# Substitutions in a minibinder designed against a Streptomyces acyl carrier protein

The target was an acyl carrier protein from Streptomyces, one of the small proteins that hold growing chains during fatty acid and polyketide synthesis.

Target sequence: MSDAVLAVLIDTLVTRFDTPPGSADAHTSLGETAVDSLALVELGLILEERLGTPVPEGVLHPEQTLREAAQALAALHSSGPAPVSAPPAFS

Starting binder, 89 residues: SNHLTFEEMLELLERMADSIVERFIEDEGLRRSFKSKLMRYAVLTALEEGEEEVKRLSKEIREEATEPMKENVKAFFREVMAYRRERRA

A model of the two together, with the target as the first chain:
């Protein structure tokens, strides 16, 4: 679970936040990649969409390594009420 | 109908963008420039088009946003993504 989340996190940083491919790995800190609070909010919103779970602003912070961030994000799925599923259909 | 139209979304987001630039930017040219970037970012993000342009606009917005305006820009980002999620449902 957290390895898959880490891959999504790194992909998002590379494709949306100008992180050079290969420059970020599990030991890189978020502060080295998403350099300010505005970028972290945008990142959380994108990950919320990609992972299908709310990502509160406090979950991601610049002191985390990417591994720690991925573990925190994975904990939202694993500790949450239900397994990730298709987005709710309300119609 | 009960669906939020694209036009209604643009009006909501435009009011937010106006509030940001009117509150935090004094120069009219810079107001127009920054607002244009916010609105273009919002339109392309909501339509899920122009990923490379969205990336460029995101970077420009983040680089140009001053510290005092950051909370308002965060709220703008939240509204754009909320509309995109709602549109997909």
């Amino acid at each position: 679970m957290s390895d898959a989340v880490l891959a999504v996190l790194i992909d998002t940083l590379v494709t949306r936040f100008d992180t050079p491919p290969g420059s970020a790995d599990a030991h890189t800190s978020l502060g080295e990649t998403a350099v300010d609070s505005l970028a972290l909010v945008e990142l959380g919103l994108i990950l919320e969409e990609r992972l299908g779970t709310p990502v509160p602003e406090g979950v991601l912070h610049p002191e985390q390594t990417l591994r720690e961030a991925a573990q925190a994000l994975a904990a939202l799925h694993s500790s949450g009420p239900a397994p990730v599923s298709a987005p709710p259909a309300f119609s | 109908s009960n669906h939020l139209t694209f036009e209604e979304m643009l009006e909501l987001l435009e009011r937010m963008a106006d509030s940001i630039v009117e509150r935090f930017i004094e120069d009219e040219g810079l107001r127009r420039s920054f607002k244009s970037k916010l609105m273009r970012y919002a339109v392309l993000t909501a339509l899920e088009e122009g990923e490379e342009e969205v990336k460029r606009l995101s970077k420009e917005i983040r680089e140009e946003a001053t510290e005092p305006m950051k909370e308002n820009v965060k709220a703008f980002f939240r509204e754009v993504m909320a509309y995109r999620r709602e549109r997909r449902a």

The site on the target comprised a helical hydrophobic strip (Leu38, Ala39, Val41, Leu45 and Ile46), acidic residues in and around it (Asp18, Asp36, Glu42, Glu48, Glu49 and Glu57), and nearby Thr15, Arg16, Phe17 and Ser37. The binder faced it mainly with helices 3 and 4. All structures and binding effects described here were predicted by computation, not measured. Each trial was made from, and compared with, the best design so far, termed the reference.

Trial 1. Arg62→His/Arg84→Met gave a far poorer predicted binder than the starting design. On binder helix 3, Arg62 had lain against target Phe17, Leu38 and Ala39 and formed a salt bridge with Glu42; on helix 4, Arg84 had paired with target Glu49. The variant could not be placed reliably on the target. Losing positive charge opposite an acidic surface was a plausible cause, although the two effects were not separated.

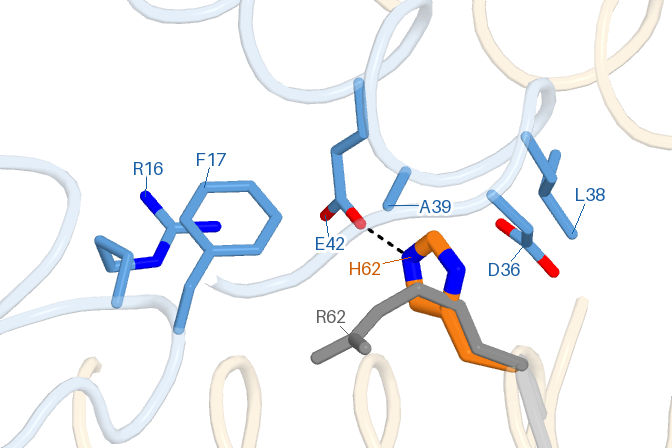
Arg62→His, with the old side chain in gray, the new one in orange, and target residues including Phe17, Leu38, Ala39 and Glu42 in blue. Dashes in these pictures mark polar contacts in a single prediction; the text follows the consensus of the predictions, so the two can differ.

Trial 2. Val54→Ile scored about level with the reference and was not kept. Binder Val54, on helix 3, had only grazed target Arg16, and the slightly larger isoleucine made no persistent contact, consistent with a peripheral position.

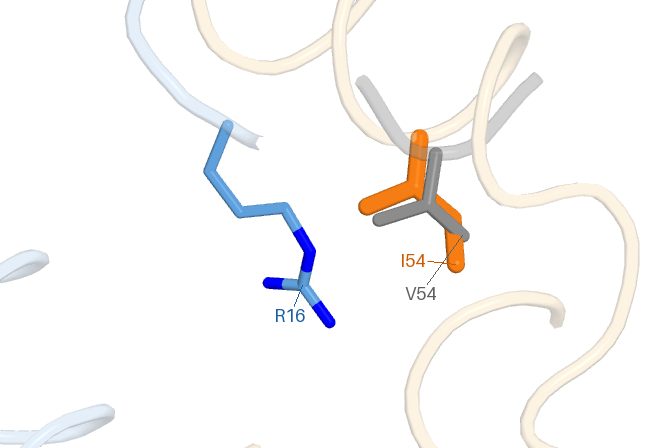
Val54→Ile, shown with target Arg16.

Trial 3. Arg62→Leu/Arg88→Tyr was predicted to bind far more weakly. Leucine is hydrophobic, like the stem of binder Arg62, but could not replace its salt bridge to target Glu42. Tyrosine likewise lacked the charge with which binder Arg88, on helix 4, had engaged target Glu49. No dependable binding geometry emerged, so the role of these charges remained an inference.

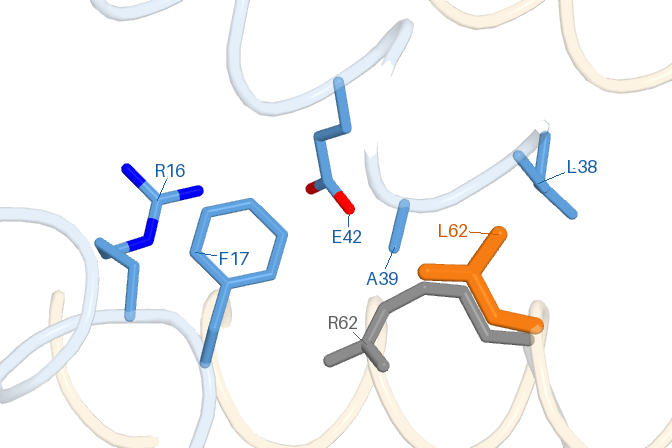
Arg62→Leu, with the variant laid onto the earlier design's pose, beside target Phe17, Leu38, Ala39 and Glu42.

Trial 4. Met81→Val scored far below the reference. From binder helix 4, Met81 had rested on target Leu45, Ile46 and Glu49, whereas the variant's placement was uncertain. Valine is shorter, branched near the backbone and less suited to a helix, and may have both fallen short of this patch and unsettled helix 4.

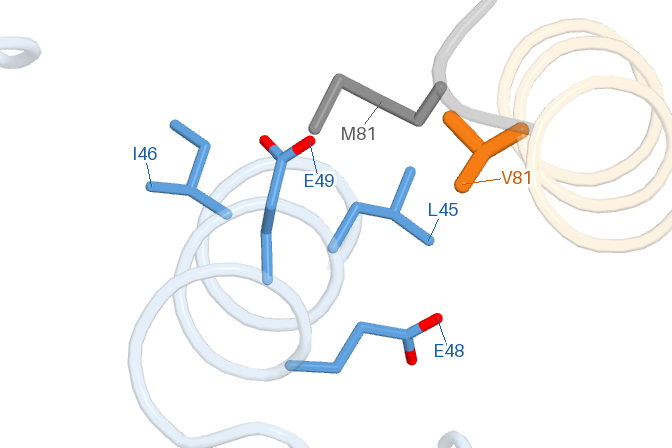
Met81→Val, shown with target Leu45, Ile46, Glu48 and Glu49.

Trial 5. Glu86→Met produced a better predicted binder and became the reference. Neither side chain at this helix 4 position touched the target consistently, so contacts did not explain the gain. Removing a negative charge may have eased repulsion from the acidic target.

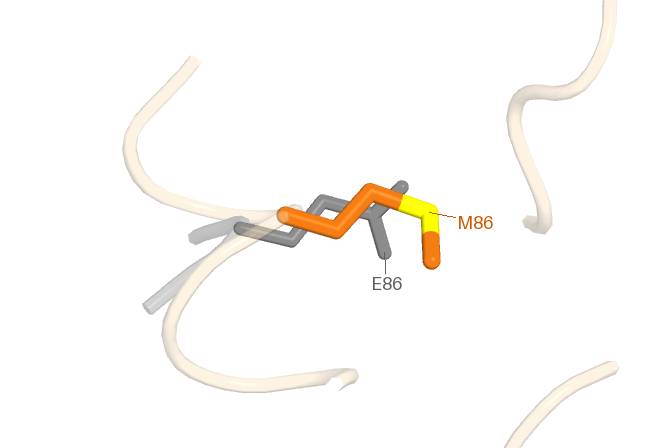
Glu86→Met, with no target residue close enough to be drawn.

Trial 6. Arg62→Ala/Arg88→His was expected to hurt binding greatly. Binder Ala62 only brushed target Leu38, giving up the packing on Phe17 and Ala39 and the salt bridge to Glu42. Binder His88 scarcely reached target Glu49. A new salt bridge from binder Lys70 to target Asp36 evidently did not compensate. Loss of Arg62 was common to this trial and trials 1 and 3, but another arginine was removed each time.

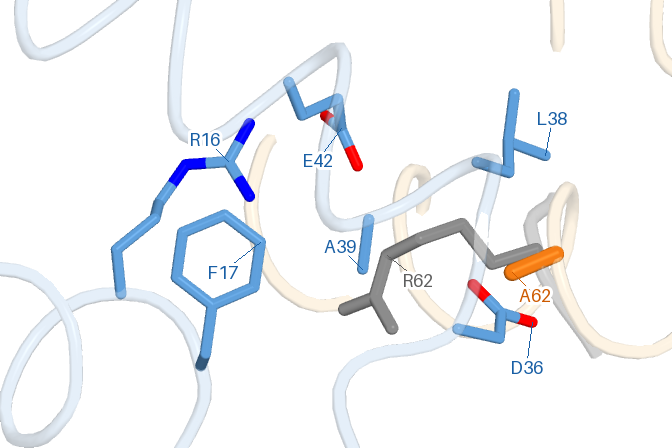
Arg62→Ala, shown with target Phe17, Asp36, Leu38, Ala39 and Glu42.

Trial 7. With Met81→Ala, the design was predicted to bind more weakly. In this reference, binder Met81 had contacted target Leu45 and Glu49; alanine retained only Leu45, and binder Lys74 lost its salt bridge to target Glu57. A methyl group probably covered too little of the patch, while alanine's compatibility with helices may explain why the penalty was milder than valine's.

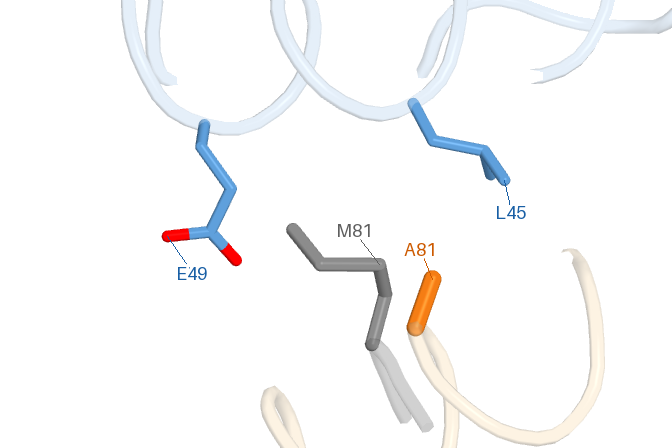
Met81→Ala, shown with target Leu45 and Glu49.

Trial 8. Tyr41→Met/Met81→Tyr left predicted binding essentially unchanged, and the reference stood. On binder helix 2, Met41 lost the hydrogen bond that Tyr41 had made to target Glu42, while binder Tyr81 added target Ile46 to the contacts with Leu45 and Glu49. Elsewhere, binder Lys70 exchanged packing on target Leu38 for a salt bridge to Asp36. Binder Phe77 and Arg78 gained contact with target Leu38 and Val41, respectively, and binder Arg88 ceased to pack against target Glu49. Gains and losses may have cancelled.

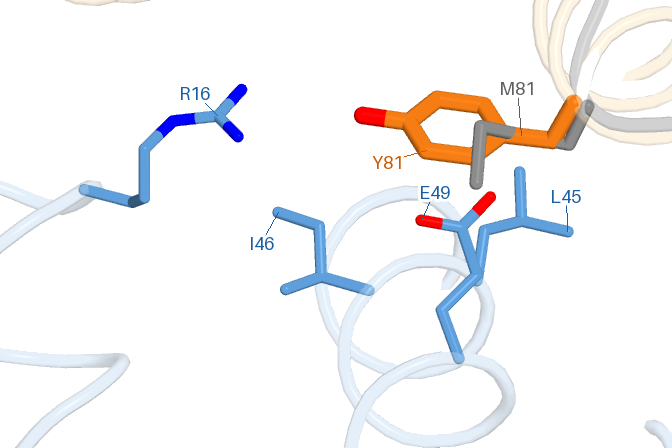
Met81→Tyr, shown with target Leu45, Ile46 and Glu49.

Trial 9. Arg85→His was expected neither to help nor to hurt, and was not retained. This binder helix 4 residue traded a salt bridge with target Glu48 for a hydrogen bond to Glu49, suggesting that either polar contact could serve at this acidic edge.

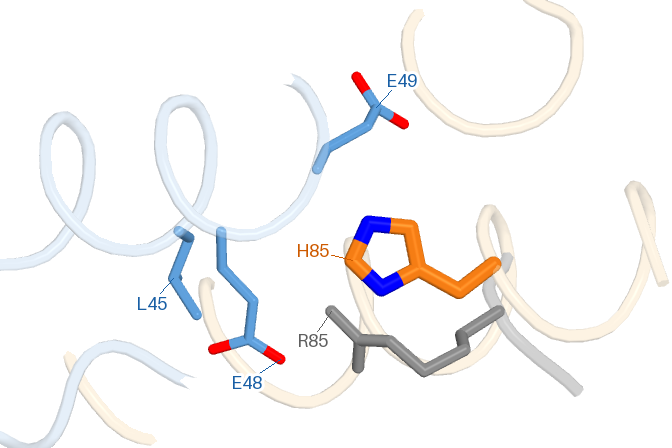
Arg85→His, shown with target Leu45, Glu48 and Glu49.

Trial 10. Phe77→Met was a far poorer predicted binder. Both side chains lay against target Glu42 from binder helix 4, so the contacts offered no explanation. Exchanging a rigid ring for a flexible chain may have loosened packing among the particular neighbors present in this reference.

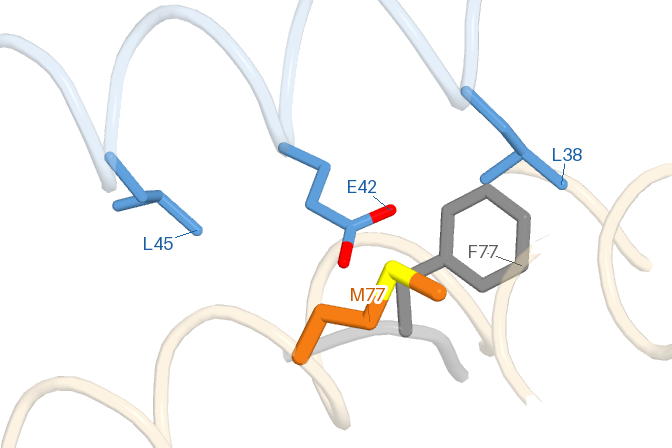
Phe77→Met, shown with target Leu38, Glu42 and Leu45.

Trial 11. Ala46→Leu/Met81→Trp was predicted to bind more tightly, and both substitutions joined Met86 in the reference. Binder Trp81 spanned target Leu45, Ile46 and Glu49, of which methionine had missed Ile46. The gain came although binder Lys74 lost its salt bridge to target Glu57 and binder Arg78 its packing on target Leu45. The broad indole ring plausibly covered the hydrophobic patch better. However, binder Leu46, on helix 2 and without lasting target contact, could have contributed through the binder's own fold.

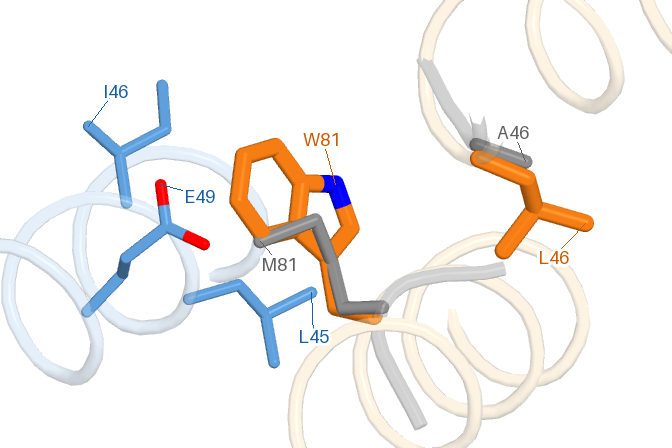
Ala46→Leu/Met81→Trp, shown with target Leu45, Ile46 and Glu49.

Trial 12. Phe77→His scored on a par with the reference and was not adopted. Packing against target Glu42 gave way to glancing contacts with Leu38, Glu42 and Leu45, while binder Lys70 gained a salt bridge to target Asp36. A smaller, more polar ring thus appeared tolerable in this background.

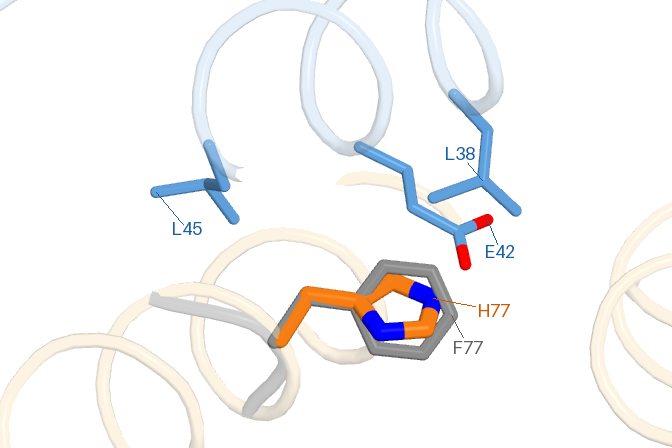
Phe77→His, shown with target Leu38, Glu42 and Leu45.

Trial 13. Lys55→His/Lys74→Leu scored far below the reference. On binder helix 3, Lys55 had packed against target Thr15 and Arg16, hydrogen-bonded to the Thr15 backbone and formed a salt bridge with Asp18. Histidine still lay against target Arg16 and bonded to its backbone, but offered Asp18 only a hydrogen bond. On helix 4, binder Lys74 had stretched across target Ser37, Leu38 and Val41, whereas leucine reached only Val41. Binder Tyr41 also lost its packing on target Glu42. Lysine's length and charge probably mattered at one or both positions.

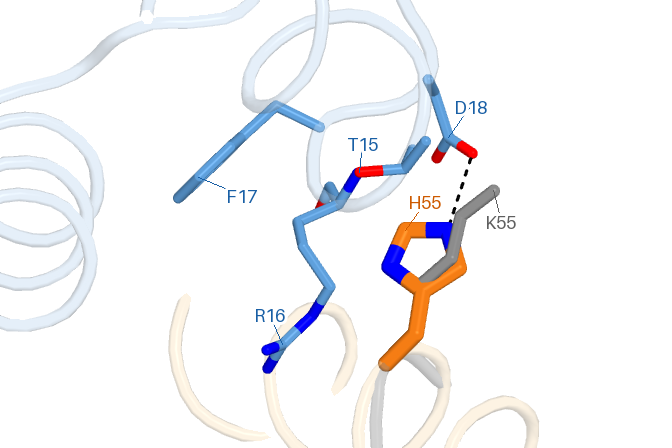
Lys55→His, with the old binder laid onto the new pose, beside target Thr15, Arg16, Phe17 and Asp18.

Trial 14. Val54→Ile/Phe77→Met scored above the reference, and both substitutions were carried forward. Binder Ile54 lost valine's faint contact with target Arg16, and binder Met77 rested on target Glu42 as phenylalanine had, so the contacts left the gain unexplained. Singly, these substitutions had been neutral (trial 2) and strongly unfavorable (trial 10). The binder had since acquired Leu46 and Trp81, and these or Ile54 may have created surroundings that suited methionine.

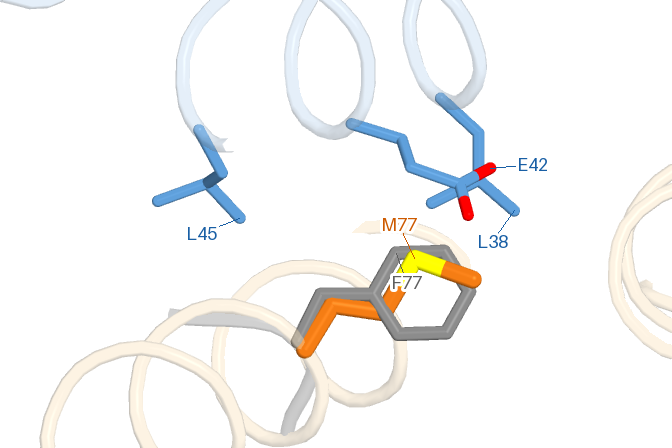
Phe77→Met, shown beside target Leu38, Glu42 and Leu45.

Trial 15. Lys59→Met/Arg84→Lys was expected to hurt binding. On binder helix 3, Lys59 had formed a salt bridge with target Asp18, which uncharged methionine hardly touched. Binder Lys84 preserved both the packing and the salt bridge with target Glu49. Elsewhere, binder Glu51 lost its salt bridge to target Arg16, and binder Arg85 its packing on target Glu48. The missing charge at position 59 seemed the likelier cause, but was not tested alone.

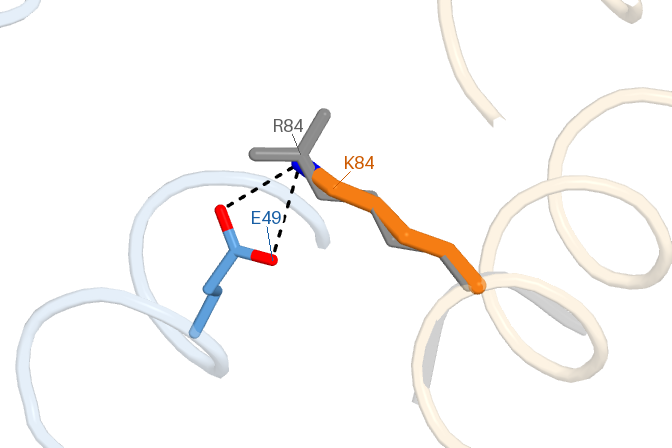
Arg84→Lys, shown with target Glu49.

Trial 16. Lys55→Leu/Ser58→Asn yielded a far poorer predicted binder. On binder helix 3, Lys55 had lain along target Arg16 and paired with Asp18, and binder Ser58 had hydrogen-bonded to target Glu42. The variant had no well-defined position on the target. Leucine could not supply the charge, and the bulkier asparagine may have fitted poorly beside target Glu42; either or both could have been responsible.

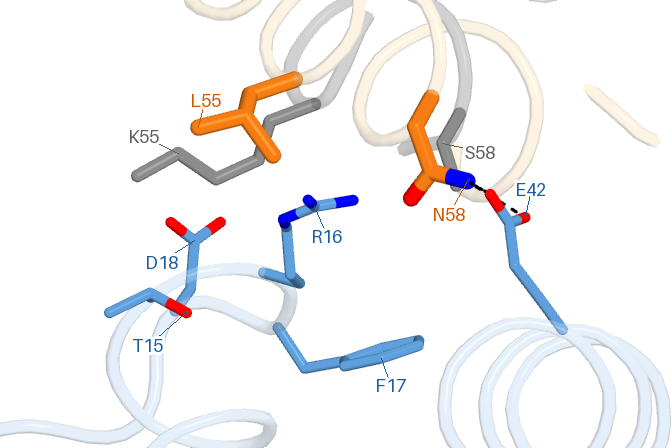
Lys55→Leu/Ser58→Asn, shown with target Arg16, Asp18 and Glu42.

The best design overall was that of trial 14, which carried Ala46→Leu/Val54→Ile/Phe77→Met/Met81→Trp/Glu86→Met. It was a far better predicted binder than the starting design, and its interface was modelled with confidence.

Final sequence: SNHLTFEEMLELLERMADSIVERFIEDEGLRRSFKSKLMRYAVLTLLEEGEEEIKRLSKEIREEATEPMKENVKAFMREVWAYRRMRRA

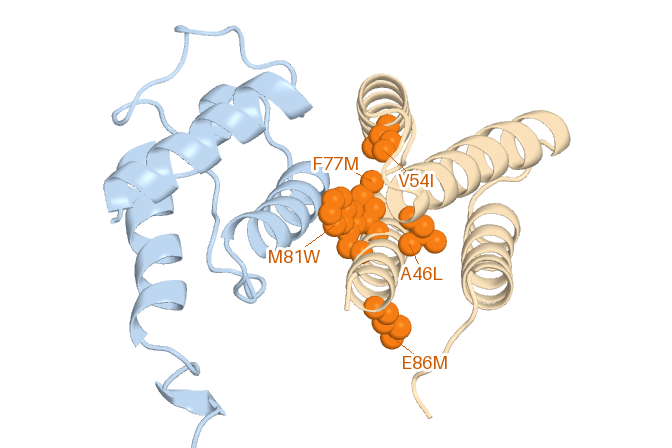
The whole final complex, with the target in pale blue, the binder in pale orange, and side chains that differ from the start as orange spheres.

For this target, the predictions favored long, positively charged side chains surrounding hydrophobic contacts. On binder helix 3, Lys55 and Lys59 paired with target Asp18, while binder Arg62 combined a salt bridge to target Glu42 with packing on Phe17, Leu38 and Ala39. Binder Tyr41 and Ser58 supplied hydrogen bonds to the same glutamate, and binder Glu51 complemented target Arg16. On binder helix 4, Arg78 paired with target Glu57, Arg85 with target Glu48, and Arg84 and Arg88 with target Glu49, although histidine was tolerated at position 85.

Along the target's hydrophobic strip, the favored design placed binder Val73 and Lys74 against target Leu38 and a large side chain at position 81, tryptophan, over target Leu45 and Ile46. The preferred residue at binder position 77 depended on the rest of the sequence, and methionine was favored over glutamate at position 86 without steady target contact. The predictions argued against small side chains at binder position 81 and against removing the positive charges at 55, 59, 62, 74, 84 and 88, although the evidence on those charges came entirely from paired substitutions.